Interviewer: The target is the FZ domain of Drosophila melanogaster Frizzled-3: PNGLQCQPIAVSACQGLGYNMTALPNLAGHTNQLEAELQIAKLVPLIESGCSRRARFLLCSSLFPLCTPDVPRPVAACKLLCETVRGECMENAPPELMELWPSFLNCDGLPQPEKHELCMQI

The starting antibody Fv, numbered sequentially along each chain, is: VH: QVQLVQSGAEVKKPGASVKVSCKASGYTPTVYIMNWMRQAPGQGLEWMGWIISGAGKTKYADKFQGRVTFTLDTSISTAYMELSRLRSDDTAVYYCARLDLRTFSLAYWGQGTLVTVSS VL: DVVMTQSPLSLPVTLGQPASISCRSSQSLLYSKSNNYLHWYLQKPGQSPQLLIYKASNRASGVPDRFSGSGSGTDFTLKISRVEAEDVGVYYCMQALQAPYTFGQGTKLEIK

Every structure and outcome here is a model's prediction, untested by experiment.

The first candidate has histidine in place of VL Tyr31 in CDR-L1, whose contacts are unknown because the starting design has no reliable pose. Is binding predicted to drop?

Designer: No, it's predicted to stay level. The pose remains uncertain, and the starting design stays.

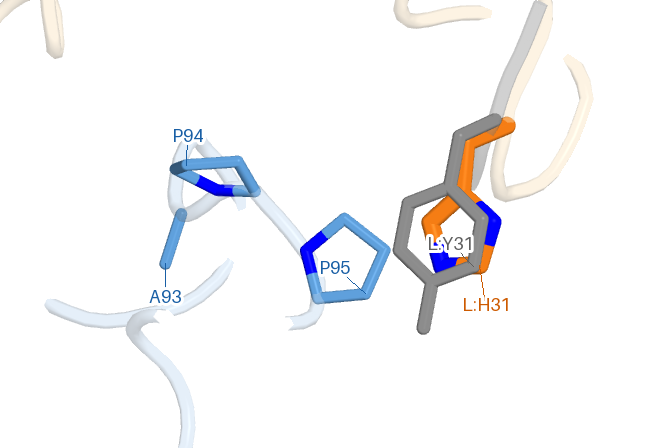
Histidine in place of VL Tyr31 near target Ala93, Pro94 and Pro95, with the old side chain gray, the new one orange and target residues blue. The close-ups each come from a single predicted structure, whose polar contacts are dashed; only those that persist from model to model count as bonds in the text.

Interviewer: Does leucine in place of VL Tyr37, also in CDR-L1 and without known contacts, give better affinity?

Designer: No, predicted affinity is poorer. An aromatic ring and its hydroxyl are gone, but without a dependable pose I can't say why that matters.

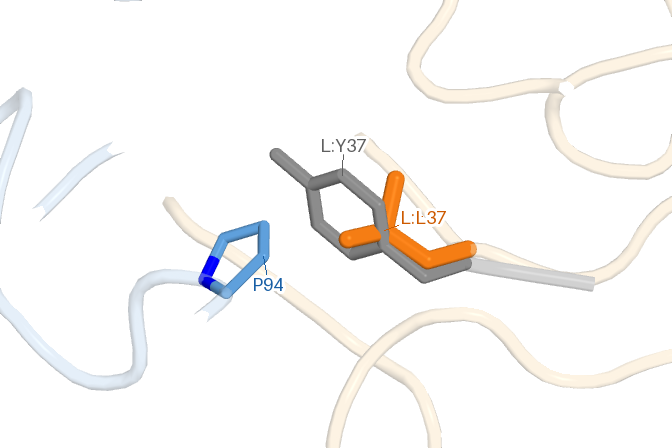
Leucine in place of VL Tyr37 near target Pro94, with the old binder overlaid on the new pose.

Interviewer: With leucine in place of VL Tyr31 and arginine in place of VL Lys33, in that same loop, how well does it bind?

Designer: Less well than before, the model predicts. Neither replacement can be singled out, and there are no trustworthy contacts to explain the loss.

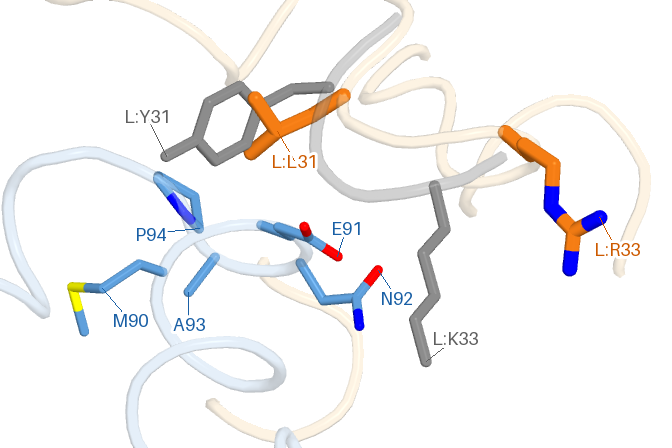
Leucine in place of VL Tyr31 and arginine in place of VL Lys33 near target Met90 through Pro94, with the old binder overlaid.

Interviewer: Any binding penalty from tyrosine in place of VL Leu97, in CDR-L3, whose partners are also unknown?

Designer: Yes, a predicted penalty. Tyrosine is bulkier and more polar, but the binder's placement is too uncertain to suggest a cause.

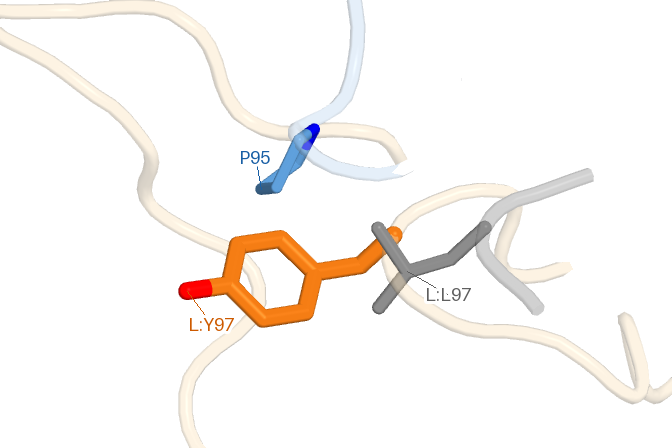
Tyrosine in place of VL Leu97 near target Pro95.

Interviewer: Tell me whether glycine in place of VL Ser32, another CDR-L1 residue with unknown contacts, leaves binding better or worse.

Designer: Better, as predicted, and this becomes the best design so far. A credible pose now appears, although the glycine makes no lasting contact with the target. Glycine allows backbone angles that other residues disfavor, so it may help the loop present its neighbors.

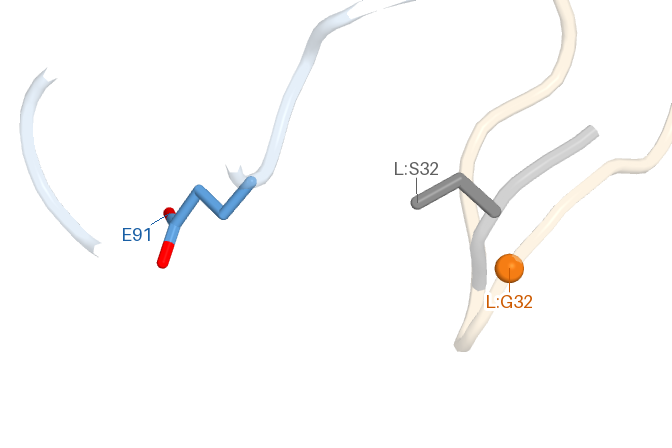
Glycine in place of VL Ser32 near target Glu91.

Interviewer: In that pose, VL Asn35 of CDR-L1 hydrogen-bonds to the backbone of target Glu91. Assume leucine in its place. Is binding predicted to drop?

Designer: Yes, it's predicted to drop sharply, and the pose becomes uncertain again. Leucine's side chain can't form that hydrogen bond, which may be an important anchor in this design. The asparagine stays.

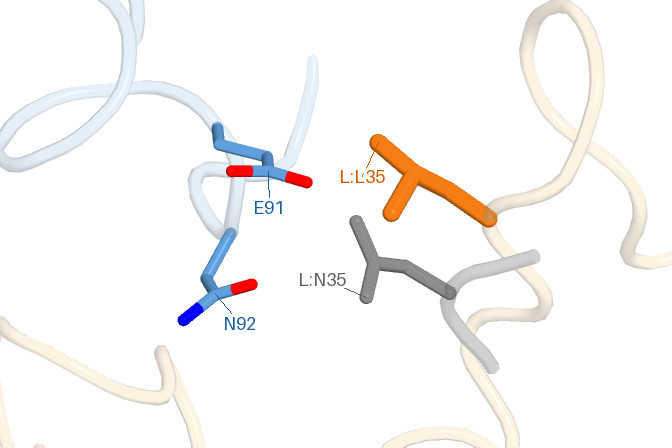
Leucine in place of VL Asn35 near target Glu91 and Asn92.

Interviewer: VH Phe104 in CDR-H3 lies against target Asn92, Ala93, Pro94 and Leu97, while VL Tyr31 rests on target Pro95. Does tryptophan in place of VH Phe104, with histidine in place of VL Tyr31, give better affinity?

Designer: Yes, far better predicted affinity, and both carry forward. The tryptophan covers target Pro94 and Leu97. The histidine keeps the Pro95 contact and hydrogen-bonds to the target backbone at Met90 and Ala93, where a helix gives way to a loop.

The pose shifts too. VH Val31 reaches target Val44 and Pro45, and VH Leu101 trades target Ser49 for Glu48, while VH Arg102 and VL Tyr37 lose hydrogen bonds to target Asn92. A broader ring and new backbone bonds could both help, but this candidate can't divide the credit.

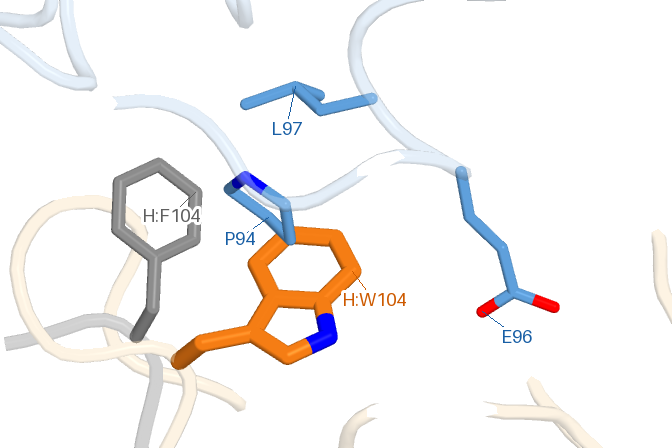
Tryptophan in place of VH Phe104 near target Pro94, Glu96 and Leu97, with the old binder overlaid.

Interviewer: VL Lys33 touches target Glu91 and shares a backbone hydrogen bond with it, and VL Asn35 now only grazes target Glu91 and Asn92. With histidine in place of VL Lys33 and glutamine in place of VL Asn35, how well does it bind?

Designer: About as well as before, by prediction, so neither is kept. The backbone bond survives, plausibly because it doesn't need a particular side chain, and the glutamine stays peripheral. Packing against target Glu91 goes, as does that of VH Arg102 against target Ser49, with no evident net cost.

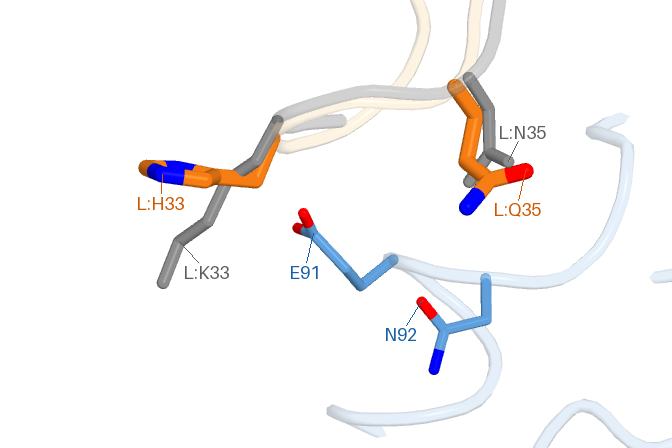
Histidine in place of VL Lys33 and glutamine in place of VL Asn35 near target Glu91 and Asn92.

Interviewer: VH Gly56 in CDR-H2 has no stable target contact, while VL His31 holds target Met90, Ala93 and Pro95. Any penalty from aspartate in place of VH Gly56 plus tyrosine in place of VL His31?

Designer: Yes, a computed penalty. The aspartate finds no regular partner. The tyrosine lies on target Pro94 and Pro95 but lacks the histidine's backbone bonds. That loss is the likelier cause, even though VL Ser34 gains a backbone bond with target Glu91.

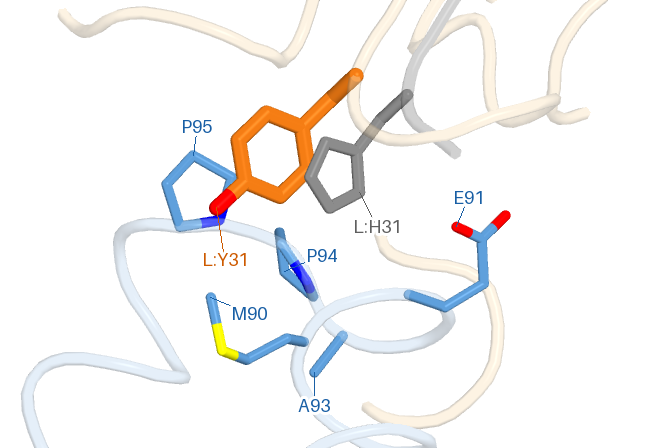
Tyrosine in place of VL His31 near target Met90, Ala93, Pro94 and Pro95.

Interviewer: VH Leu101 in CDR-H3 sits against Pro45 and Glu48 on a target helix. Tell me whether phenylalanine in its place, again with tyrosine in place of VL His31, leaves binding better or worse.

Designer: Far worse, in the model. The phenylalanine touches the same residues, and the tyrosine again lacks the backbone bonds. VH Val31 also loses target Val44, and VH Arg102 loses target Ser49. The larger ring may fit the helix poorly, though its effect isn't isolated.

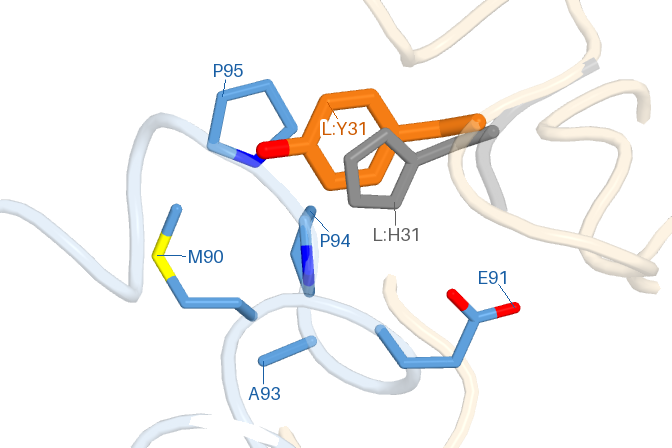
Tyrosine in place of VL His31 beside target Met90, Glu91 and Ala93 through Pro95.

Interviewer: VH Trp104 covers target Pro94 and Leu97, and VL Ala99 in CDR-L3 just brushes target Glu96. Assume leucine in place of VH Trp104 and aspartate in place of VL Ala99. Is binding predicted to drop?

Designer: Yes, it's predicted to drop steeply. The leucine reaches only target Pro94, and the aspartate puts a negative charge beside negative Glu96. The binder shifts, and VH Lys59 loses its salt bridge to that glutamate. Reduced packing and repulsion may both contribute.

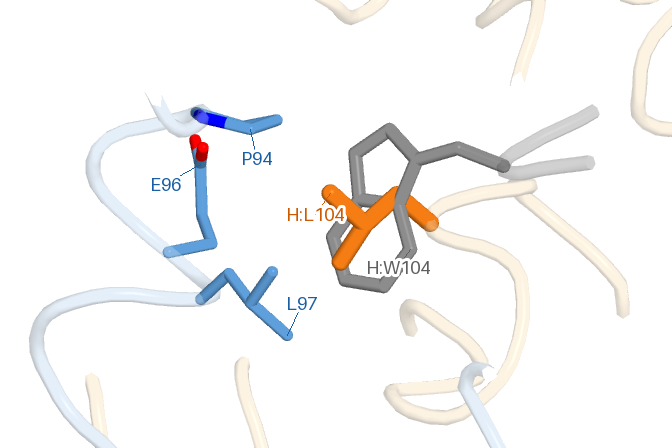
Leucine in place of VH Trp104 near target Pro94, Glu96 and Leu97.

Interviewer: VL Tyr37 now leans on target Pro94. Does leucine in its place give better affinity than the best design so far has?

Designer: No, about equal predicted affinity, so the tyrosine stays. The leucine meets target Pro95 in a shifted pose. VH Val31 and VH Ile33 pick up target Leu97, perhaps offsetting losses such as the VH Lys59 salt bridge to target Glu96. The same replacement hurts in the starting design, so context matters.

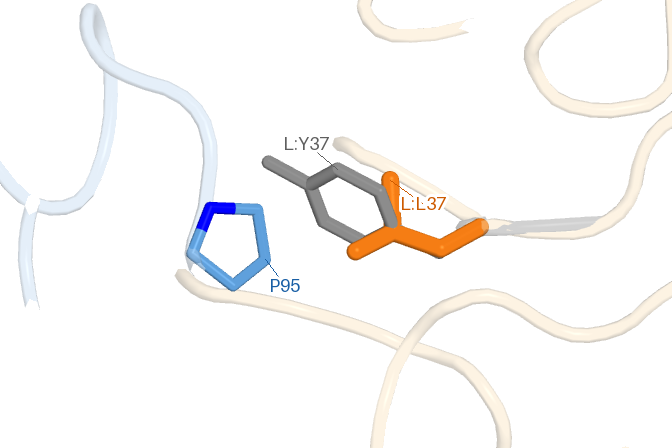
Leucine in place of VL Tyr37 near target Pro95, with the old binder overlaid.

Interviewer: VL Tyr101 in CDR-L3 both touches and hydrogen-bonds to target Glu96. With histidine in its place, how well does the design bind?

Designer: Slightly better, the prediction says, making this the best design so far. Histidine keeps both interactions. VH Trp50 now hydrogen-bonds to target Glu96, and both it and VH Trp104 press against that residue. The smaller ring may let these neighbors close in.

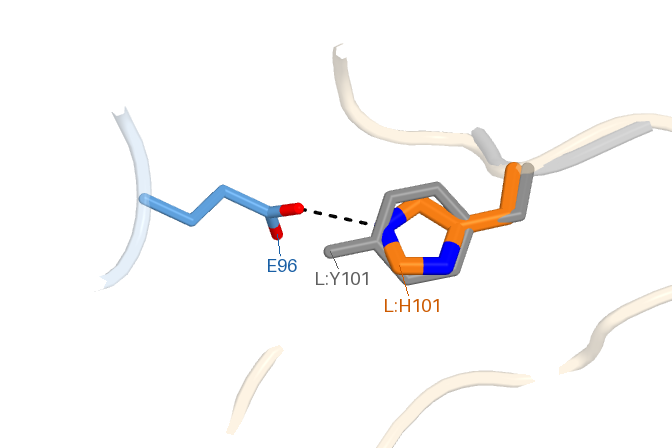
Histidine in place of VL Tyr101 near target Glu96.

Interviewer: So VH Trp104 spans target Pro94, Glu96 and Leu97. Any penalty from methionine in its place?

Designer: Yes, a predicted penalty. The pose moves, the methionine settles on target Asn92, Ala93 and Pro94, and VH Trp50 loses its hydrogen bond to target Glu96. A flexible hydrophobic chain seems a poor substitute for a broad, rigid ring.

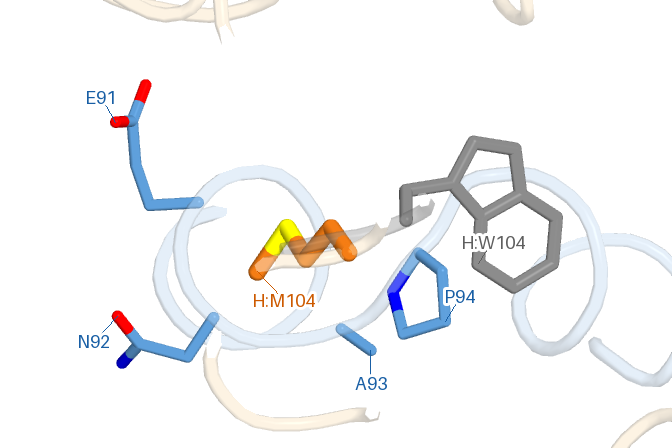
Methionine in place of VH Trp104 near target Glu91 through Pro94, with the old binder overlaid.

Interviewer: VL Asn35 skims target Glu91 and Asn92, and VL Leu97 contacts target Pro95. Tell me whether methionine in place of VL Asn35, with isoleucine in place of VL Leu97, leaves binding better or worse.

Designer: Neither; modelled binding looks about equal, and the pair isn't kept. The isoleucine retains target Pro95 and the methionine rests on target Asn92, perhaps balancing packing lost at target Glu91 and Glu96. VL position 35 seems more tolerant now that it supplies no hydrogen bond.

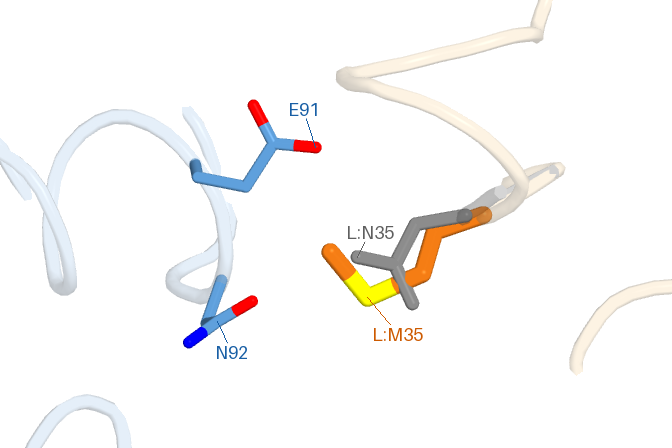
Methionine in place of VL Asn35 near target Glu91 and Asn92.

Interviewer: VL His31 still bonds to the backbone of target Met90 and Ala93 and touches Pro95. Assume tyrosine in its place, alone this time. Is binding predicted to drop?

Designer: Yes, it's predicted to drop. Tyrosine keeps target Pro95, but the backbone bonds vanish and the pose shifts. This isolates a benefit from histidine, probably because its compact ring positions its nitrogens to reach the backbone. It shows no advantage in the starting design, so it may need the surrounding loops suitably seated.

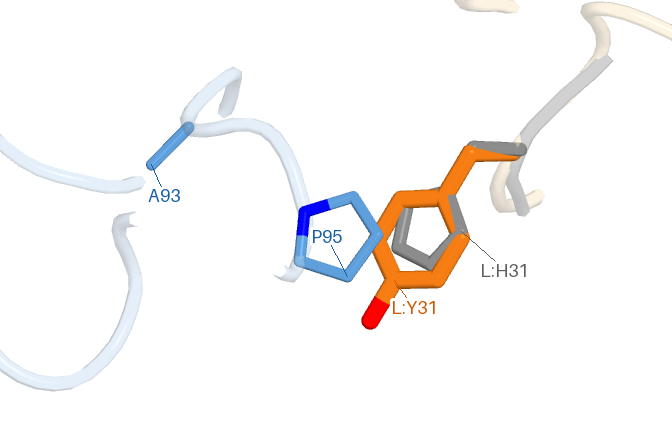
Tyrosine in place of VL His31 near target Ala93 and Pro95, with the old binder overlaid.

Interviewer: Does asparagine in place of VH Trp104, the ring across target Pro94, Glu96 and Leu97, give better affinity?

Designer: No, far poorer predicted affinity. Asparagine touches only Pro94, the binder moves, and target Glu96 loses its hydrogen bond with VH Trp50 and its salt bridge with VH Lys59. A small polar side chain probably can't cover this patch or hold its neighbors in position.

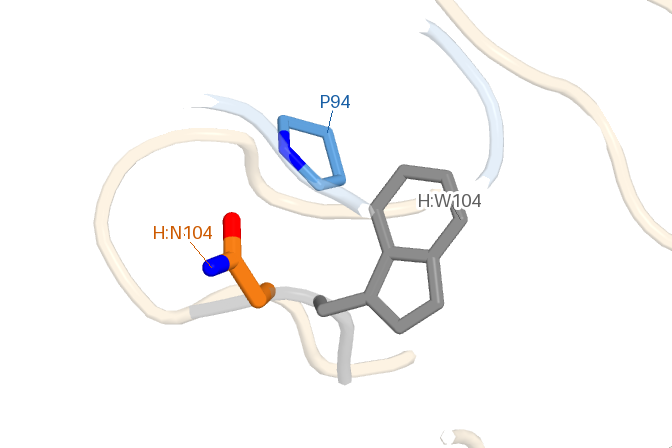
Asparagine in place of VH Trp104 near target Pro94, with the old binder overlaid.

Interviewer: Which design is best overall?

Designer: The one with tryptophan in place of VH Phe104, glycine in place of VL Ser32, and histidine in place of both VL Tyr31 and VL Tyr101. It has a confidently modelled interface and is predicted to bind far better than the start.

Its sequence is: VH: QVQLVQSGAEVKKPGASVKVSCKASGYTPTVYIMNWMRQAPGQGLEWMGWIISGAGKTKYADKFQGRVTFTLDTSISTAYMELSRLRSDDTAVYYCARLDLRTWSLAYWGQGTLVTVSS VL: DVVMTQSPLSLPVTLGQPASISCRSSQSLLHGKSNNYLHWYLQKPGQSPQLLIYKASNRASGVPDRFSGSGSGTDFTLKISRVEAEDVGVYYCMQALQAPHTFGQGTKLEIK

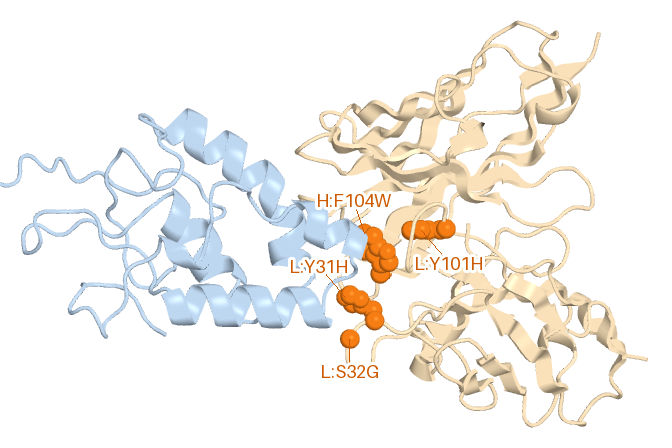
The whole final complex, with the target pale blue, the binder pale orange and side chains that differ from the start as orange spheres.

Interviewer: What does this target want from a binder?

Designer: The predictions favor a grip centered on the target's stretch from Met90 to Leu100. That means a broad tryptophan at VH 104 over Pro94, Glu96 and Leu97, histidine at VL 31 to hydrogen-bond to the target backbone, and glycine at VL 32, probably for loop shape. VL Tyr37 and VL Leu97 add packing on target Pro94 and Pro95.

They also favor hydrogen bonds from VL His101 and VH Trp50 to target Glu96, with positive charges nearby: VH Lys59 pairs with target Glu96 and Glu99, and VH Lys57 with Glu99. Aliphatic VH Val31, VH Ile52 and VH Leu101 cover the target helix around Pro45.

They disfavor smaller, nonaromatic side chains at VH 104, tyrosine at VL 31 once the pose is established, and leucine at VL 35 while the asparagine there bonds to the target. Less certainly, since each comes with another replacement, they argue against phenylalanine at VH 101 and a negative charge at VL 99, beside target Glu96.